This site poses a mixed chemical problem: hydrophobic side chains lie among many acidic ones, so a binder has to cover the greasy patches while accommodating the charges beside them. The target is a DUF1269 domain-containing protein from Actinomycetota, possibly just one domain of it, and the design is a 64-residue helical minibinder.

Target: MTLAPVEYAVIEFGDSTVTGDLVPALTELVETGLVHVIDLVFLSKDADGTVTVLELDDLPEGTAAAFAGLEHDIDDLVNETDLQVEAELLSPGTSAVVIVWENLWAQRFSDAVLASGGVLLDSQKVPQDVAAAALAAHLASLD

Starting binder: SKMEAFILVQENIYLRYVRPKFGKDSPEFIALRDSIYKETIREYKKYGSDLLKLVLESFKEEFL

The predicted pose of the binder on its target:
């Protein structure tokens, strides 16, 4: 059995409004079979630092509607201890979403390598912020 | 030390993800679990933060 790579993100919102293109972009990846969302948890941190786990129905209607189309069908992978650690990243008075997903495209690629009689010797991912910093440094050197 | 606790939490999430797929008694799961346990102890001994203590105690309760 081949396992897909799993990714994890904590995304903070300054208010209850869903930011820009996040949900449409994630929905497109899910609908095209590129990723599978396996856990989705909403957090709120009040001005006193008290953290609350929110259900979809507890969110503002606009936010709830944006995430309602994202299906998660695996047991609670993010437990209460995980949320306590993650909550330390939040500013008071903010909300966050924790998303855990499988990269199905990477699993399909690995399966194709095996089916071709290949052996994956090395595979690495450069984080987007590292790539952006490298590009910015390159462009600055051209001045 | 918050970053170390955050990384260890991600690894614990992965353990929960793979546990039903390999089975908790499989050599693959046990090797991964024991590797993460050693890393968790090492990070706690190095930094000693309350978050790392919380993660270590939670790990022992759930996986050991």
């Amino acid at each position: 059995m081949t396992l897909a790579p799993v990714e994890y993100a904590v995304i903070e919102f300054g208010d209850s409004t869903v930011t820009g293109d996040l949900v449409p972009a994630l929905t497109e990846l899910v609908e095209t079979g590129l990723v599978h969302v396996i856990d989705l948890v909403f957090l709120s941190k009040d001005a006193d630092g008290t953290v609350t786990v929110l259900e979809l129905d507890d969110l503002p209607e606009g936010t709830a509607a944006a995430f309602a189309g994202l299906e998660h069908d695996i047991d609670d992978l993010v437990n209460e201890t995980d949320l306590q650690v993650e909550a330390e990243l939040l500013s008071p008075g903010t909300s966050a979403v924790v998303i855990v997903w499988e990269n199905l495209w990477a699993q399909r690629f690995s399966d194709a390598v095996l089916a071709s009689g290949g052996v994956l010797l090395d595979s690495q991912k450069v984080p987007q912020d590292v790539a952006a910093a490298a590009l910015a440094a390159h462009l600055a050197s051209l001045d | 030390s918050k970053m170390e606790a955050f990384i260890l939490v991600q690894e614990n999430i992965y353990l929960r993800y793979v546990r039903p797929k390999f089975g908790k008694d499989s050599p693959e799961f046990i090797a991964l679990r024991d590797s993460i346990y050693k890393e968790t102890i090492r990070e706690y001994k190095k930094y000693g933060s309350d978050l790392l203590k919380l993660v270590l105690e939670s790990f022992k309760e759930e996986f050991l």

All structures and effects on binding are computed estimates, untested by experiment. Each trial mutates the best binder so far, called the parent sequence, and is compared with it.

## Trial 1

Q: Binder Lys21 rests on target Leu3, and Leu51 on target Val85 and Glu88. What does Lys21Tyr/Leu51Lys do?

A: It gives a far poorer predicted binder, with no reliable placement on the target. Both contacts change together, so neither mutation can be singled out.

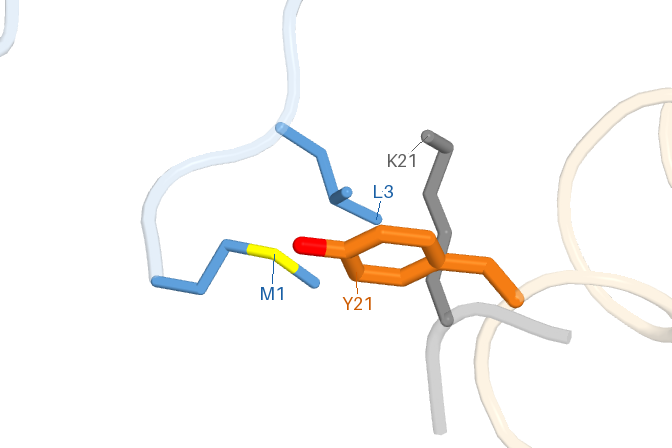
Lys21Tyr overlaid on the parent pose near target Met1 and Leu3, with the old side chain gray, the new orange and target residues blue. Only one of the repeated predictions is pictured each time, with dashes for its possible hydrogen bonds; the text goes by what most predictions agree on, which may be fewer bonds.

## Trial 2

Q: Neither Asp50 nor Glu61 in the binder steadily touches the target. How does Asp50Glu/Glu61Lys fare?

A: The variant is a far poorer predicted binder and has no dependable pose. Interface contacts do not explain this.

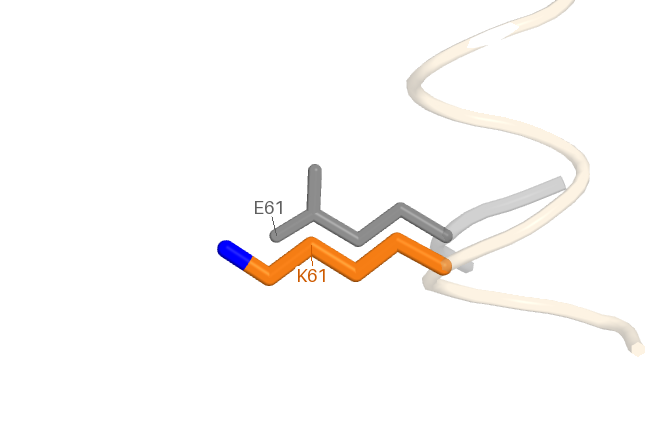
Glu61Lys overlaid on the parent pose, with no target residue close enough to draw.

## Trial 3

Q: Binder Phe6 covers target Tyr8, Val10, Glu86 and Leu89, Val18 grazes target Leu3, and Leu51 meets target Val85 and Glu88. What follows from Phe6Ser/Val18Ile/Leu51Gln?

A: A far poorer predicted binder results, its position uncertain. Turning two hydrophobic contacts polar at once may be the cause.

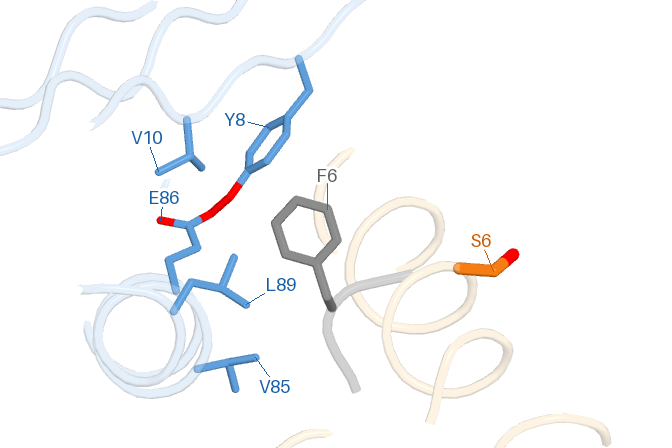
Phe6Ser overlaid on the parent pose near target Tyr8, Val10 and Leu89.

## Trial 4

Q: Binder Val9 touches target Asp82 and Val85. Arg16 forms a salt bridge with target Asp82 and a hydrogen bond to the target's Leu77 backbone. What about Val9His/Arg16Phe/Leu51Gln, which also alters the contact with target Val85 and Glu88?

A: This is a far poorer predicted binder, without a convincing pose. Phenylalanine can make neither of arginine's polar bonds, a plausible but unisolated cause.

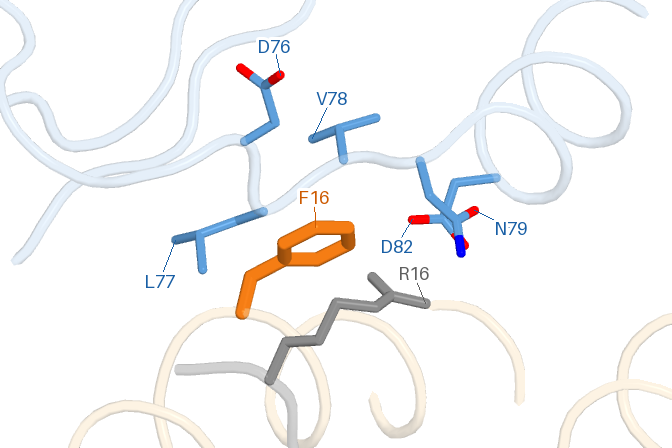
Arg16Phe overlaid on the parent pose near target Leu77, Asn79 and Asp82.

## Trial 5

Q: Binder Phe6 lies against target Tyr8, Val10, Glu86 and Leu89, while Pro20 has no steady partner. What does Phe6Pro/Pro20Arg do?

A: It yields a better predicted binder and becomes the parent sequence. Pro6 sits on target Val85 and Leu89, and Arg20 pairs with target Asp75, although binder Lys2 loses its salt bridge to target Glu88. Proline is often tolerated near a helix's start, and arginine suits an acidic loop, so either could be responsible.

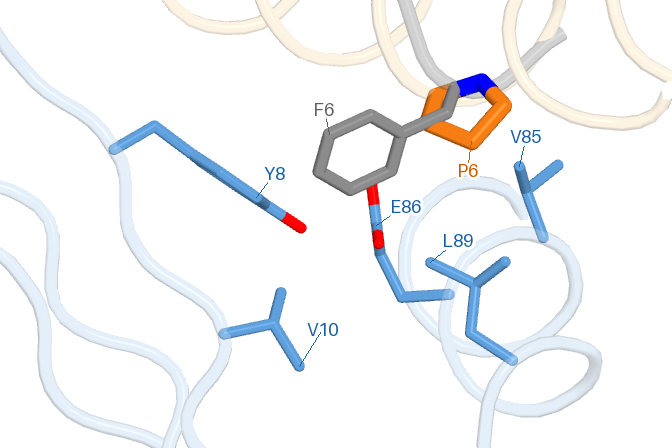
Phe6Pro near target Tyr8, Val85 and Leu89.

## Trial 6

Q: Binder Lys2 brushes target Leu89. Ile13 nestles among target Tyr8, Leu77, Val78, Asp82 and Val100, while Tyr17 covers target Leu3, Val6, Ile38 and Leu77 and hydrogen-bonds to Glu102. How does Lys2Val/Ile13Met/Tyr17Ser fare?

A: The trio makes a far poorer predicted binder with no trustworthy pose. Serine is probably too small to replace tyrosine's ring, though the other mutations may contribute.

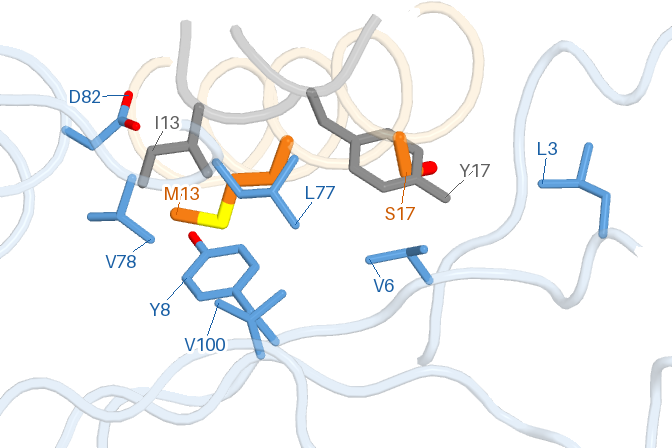
Ile13Met and Tyr17Ser near target Val6, Tyr8, Leu77 and Val100.

## Trial 7

Q: Binder Ile13 touches target Tyr8, Leu77, Val78, Asp82 and Val100. What does Ile13Val do alone?

A: The variant is a better predicted binder and is carried forward. Val13 keeps the four hydrophobic partners and no longer touches target Asp82. One carbon fewer seems to fit this pocket more comfortably.

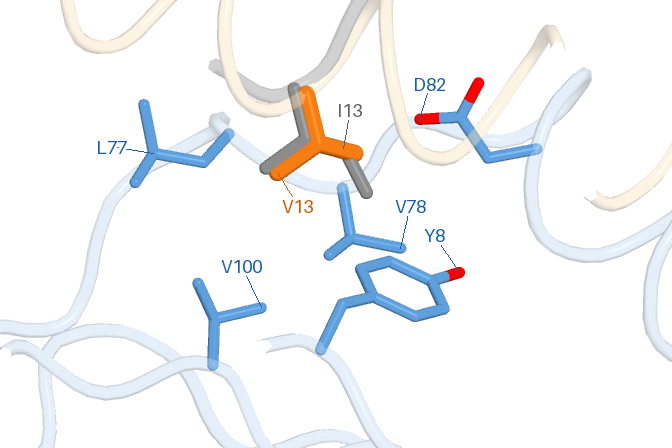
Ile13Val among target Tyr8, Leu77, Val78, Asp82 and Val100.

## Trial 8

Q: Binder Tyr14 leans on target Val6, Arg16 bonds to target Leu77 and Asp82, and Phe22 meets target Leu3. What comes of Tyr14Leu/Arg16Glu/Phe22His?

A: Out comes a far poorer predicted binder that cannot be placed reliably. Repulsion between Glu16 and target Asp82 is one likely contributor.

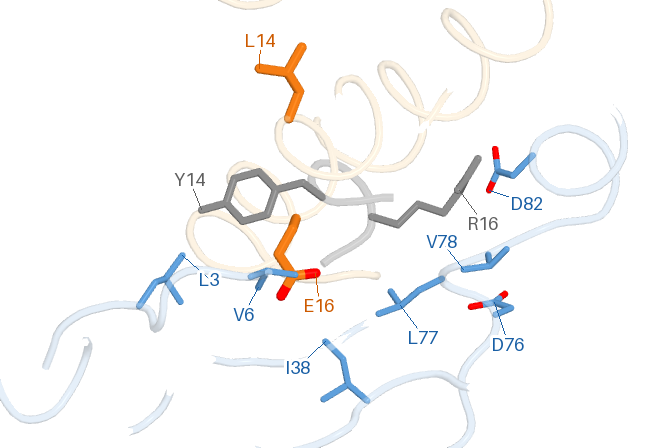
Arg16Glu and Tyr14Leu overlaid on the parent pose near target Val6, Leu77 and Asp82.

## Trial 9

Q: Binder Lys2 skims target Glu88 and Leu89, Gln10 touches target Tyr8 and hydrogen-bonds to Glu86, and Tyr14 contacts target Val6. What does Lys2Phe/Gln10Met/Tyr14Trp do?

A: It makes a far poorer predicted binder. Phe2, Met10 and Trp14 contact target Leu89, Tyr8 and Val6 respectively, but the hydrogen bond is gone. Extra hydrophobic surface apparently does not compensate for lost polarity beside acidic residues.

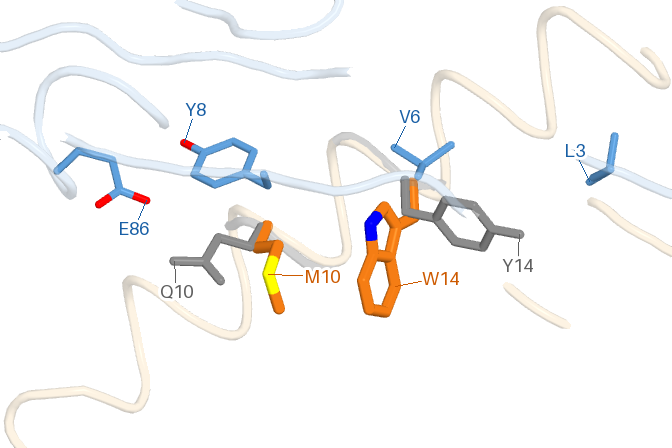
Gln10Met and Tyr14Trp near target Val6, Tyr8 and Glu86.

## Trial 10

Q: Binder Asp25, in a loop, has no lasting target contact. What is the effect of Asp25Asn?

A: The variant is a comparable predicted binder, and the parent sequence stays. Asn25 also stays clear of the target, which probably explains the indifference.

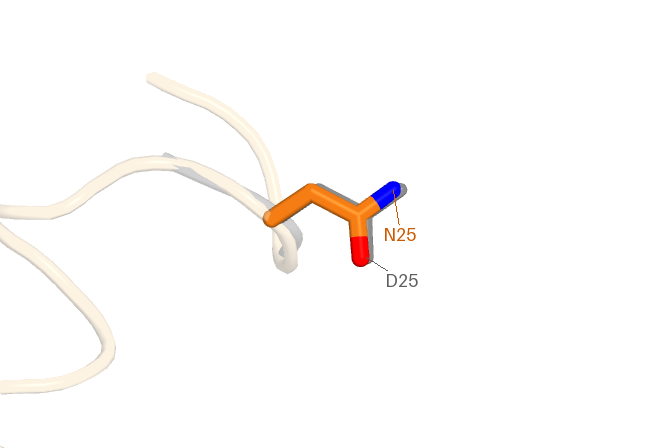
Asp25Asn, with no target residue close enough to draw.

## Trial 11

Q: Binder Gln10 and Ser58 hydrogen-bond to target Glu86 and Thr81 respectively, and Tyr14 touches target Val6. How does Gln10Lys/Tyr14Phe/Ser58Ala fare?

A: This one is a poorer predicted binder. Lys10 forms a salt bridge with target Glu86 and Phe14 keeps its contact, but Ala58 cannot hydrogen-bond, and binder Tyr17 leaves target Leu77. Those losses may outweigh the new charge pair.

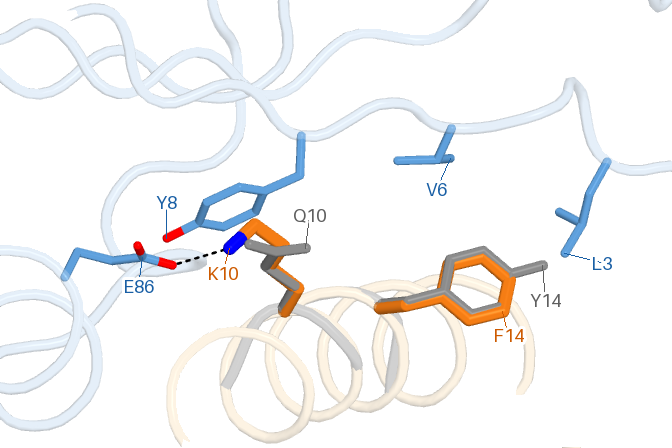
Gln10Lys and Tyr14Phe near target Val6, Tyr8 and Glu86.

## Trial 12

Q: Binder Val13 sits among target Tyr8, Leu77, Val78 and Val100, while Glu61 has no steady contact. What about Val13Lys/Glu61Lys?

A: The pair produces a far poorer predicted binder. Lys13 reaches target Asp39 and Glu86 for salt bridges but abandons Tyr8, Leu77 and Val100, while Lys61 gains no partner. The vacated pocket is the likelier explanation.

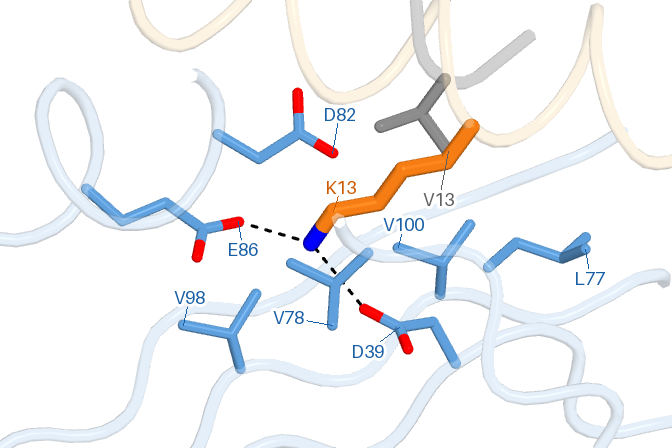
Val13Lys near target Asp39, Val78, Glu86 and Val100.

## Trial 13

Q: Binder Phe22 rests on target Leu3, Lys38 lies off the interface, and Ser58 hydrogen-bonds to target Thr81. What does Phe22Leu/Lys38Ser/Ser58Asp do?

A: A better predicted binder emerges and becomes the parent sequence. Leu22 keeps its contact and Ser38 makes none. Asp58 hydrogen-bonds to both target Asn79 and Thr81, while binder Glu62 releases Asn79. This double bond network may offset the like charge of nearby target Asp82, but no mutation is tested alone.

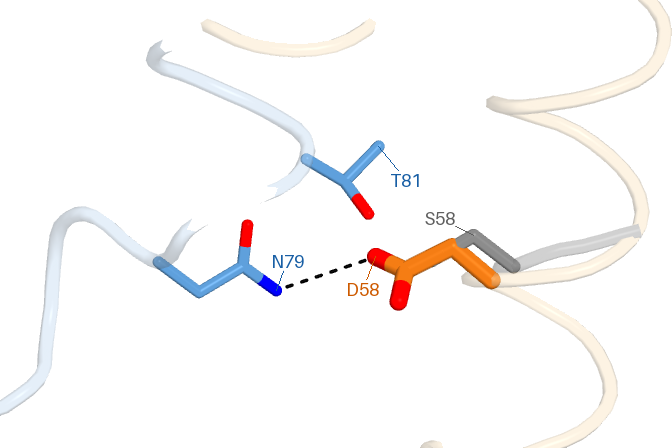
Ser58Asp beside target Asn79 and Thr81.

## Trial 14

Q: Binder Lys21 touches target Leu3 and now forms a salt bridge with target Glu102. What follows from Lys21Ser?

A: As a predicted binder it is about level with the parent sequence, which is retained. Ser21 only grazes target Leu3 and loses the salt bridge, suggesting that these contacts add little.

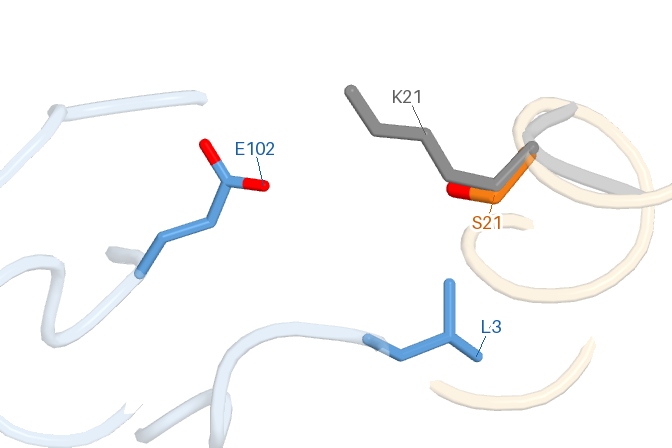
Lys21Ser near target Leu3 and Glu102.

## Trial 15

Q: Binder Ala5 meets target Val85, and Tyr17 covers target Val6 and Ile38 while hydrogen-bonding to Glu102. How does Ala5Met/Tyr17Trp fare?

A: The result is a poorer predicted binder. Met5 scarcely reaches target Val85. Trp17 gains target Leu77 but loses Val6 and the hydrogen bond, and binder Leu51 and Leu54 each lose a contact. The added bulk may shift the binder.

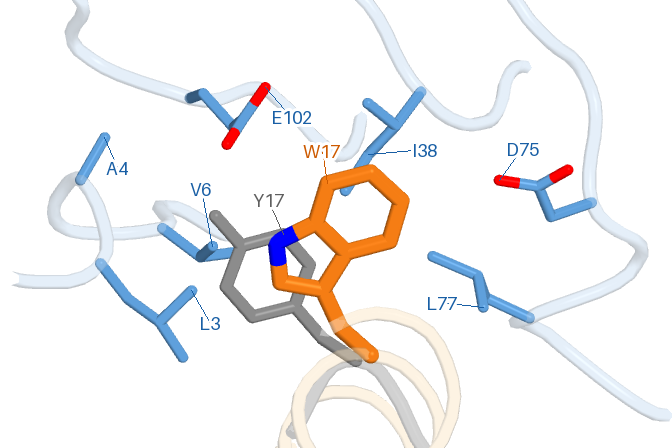
Tyr17Trp near target Val6, Ile38, Leu77 and Glu102.

## Trial 16

Q: Binder Lys2 lightly touches target Leu89, and Tyr17 contacts target Val6, Ile38 and Glu102. What does Lys2Arg/Tyr17Glu do?

A: It gives a far poorer predicted binder with no settled pose. Glu17 is the likelier cause, since it would put an acid on a hydrophobic patch beside target Glu102.

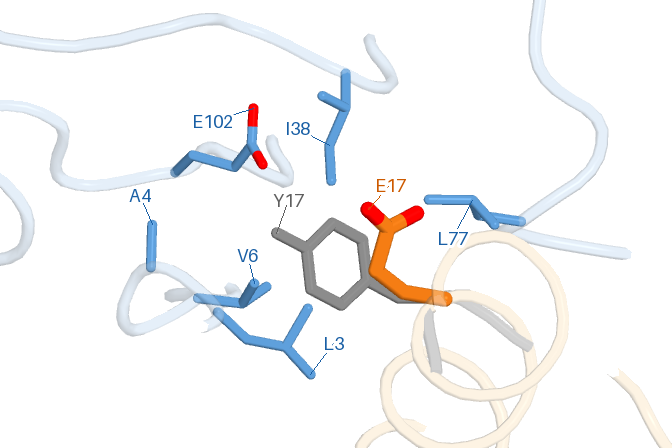
Tyr17Glu overlaid on the parent pose near target Val6, Ile38 and Glu102.

## Trial 17

Q: Binder Tyr17 and Lys21 both bond to target Glu102, and Leu54 lies on target Thr81 and Gln84. What comes of Tyr17Lys/Lys21Arg/Leu54Tyr?

A: The variant is a far poorer predicted binder, and its placement is unclear. A positive charge at 17 may be no substitute for ring packing, though three mutations blur the cause.

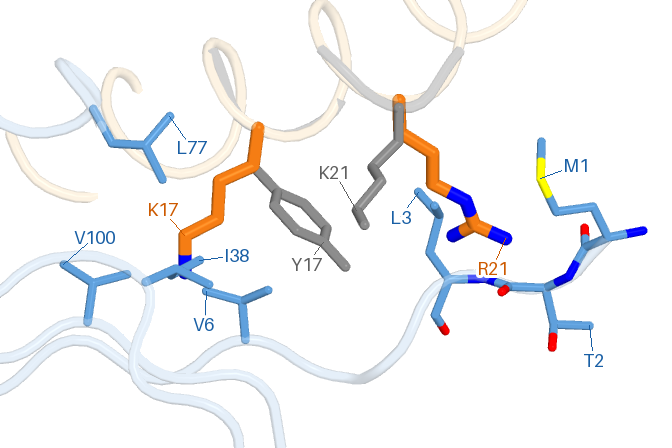
Tyr17Lys and Lys21Arg overlaid on the parent pose near target Leu3, Val6 and Ile38.

## Trial 18

Q: Binder Leu51 lies against target Val85 and Glu88. What is the effect of Leu51Asp?

A: It is neither a better nor a poorer predicted binder, so the parent sequence stands. Asp51 loses the packing and sits near the like charge of target Glu88. This position seems tolerant, which casts doubt on its role in trials 1, 3 and 4.

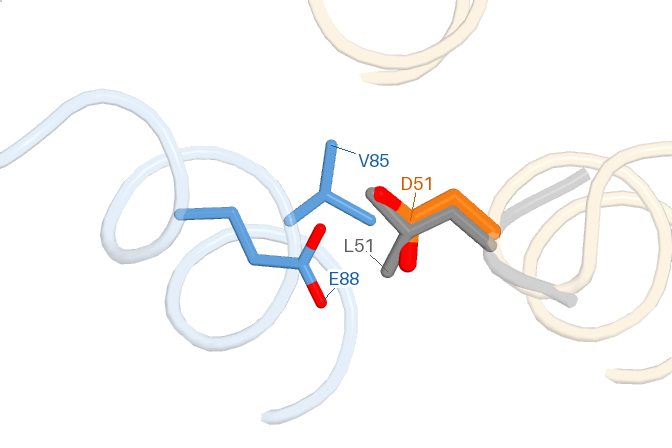
Leu51Asp near target Val85 and Glu88.

## Trial 19

Q: Binder Val13 contacts target Tyr8, Leu77, Val78 and Val100. What does Val13Lys do alone?

A: By itself it makes a far poorer predicted binder. Lys13 again trades most of the pocket for salt bridges with target Asp39 and Glu86. Charge pairs apparently cannot replace this packing, and Glu61Lys is not needed to explain trial 12.

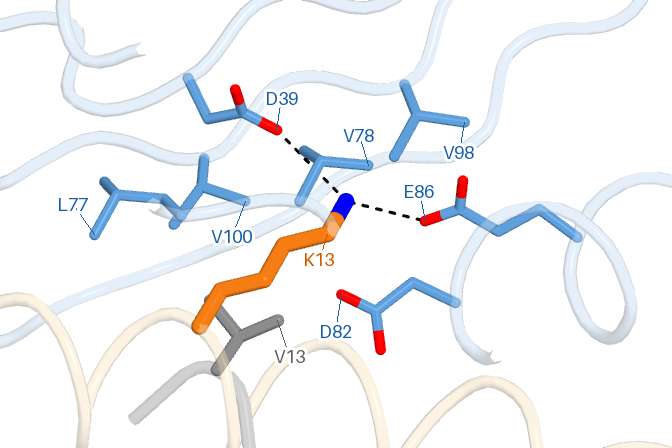
Val13Lys near target Asp39, Leu77, Glu86 and Val100.

## The resulting design

The best design comes from trial 13 and carries Phe6Pro/Ile13Val/Pro20Arg/Phe22Leu/Lys38Ser/Ser58Asp. It is a far better predicted binder than the start, with a confidently modeled interface, although Arg20's salt bridge does not persist in it.

Final binder: SKMEAPILVQENVYLRYVRRKLGKDSPEFIALRDSIYSETIREYKKYGSDLLKLVLEDFKEEFL

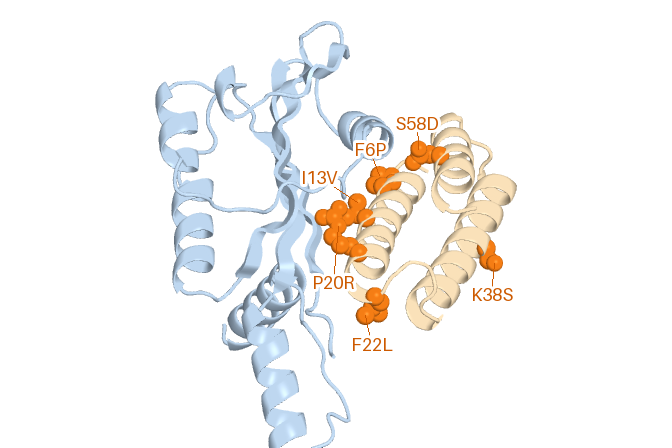
The final complex, with the target pale blue, the binder pale orange and side chains that differ from the start as orange spheres.

## What this target wants

The predictions favor a compact hydrophobic side chain at binder position 13, valine over isoleucine, in the pocket of target Tyr8, Leu77, Val78 and Val100. This is the best-isolated lesson. They also favor Tyr17, spanning target Val6 and Ile38 and hydrogen-bonding to Glu102, and Arg16, bonding to target Asp82 and the Leu77 backbone. Every replacement at 16 or 17 gives a poorer predicted binder, though always alongside other mutations.

Around this core, the favored design has small nonpolar residues at 5, 6 and 9 against target Val85, Gln10 on target Tyr8, Tyr14 on target Val6, and a hydrogen-bond acceptor at 58 for target Asn79 and Thr81. Binder positions 21, 25 and 51 each tolerate a polar substitution. The predictions argue against charge at 13 or 17, against giving up arginine at 16, and against trading central hydrophobic packing for salt bridges, however acidic the site looks.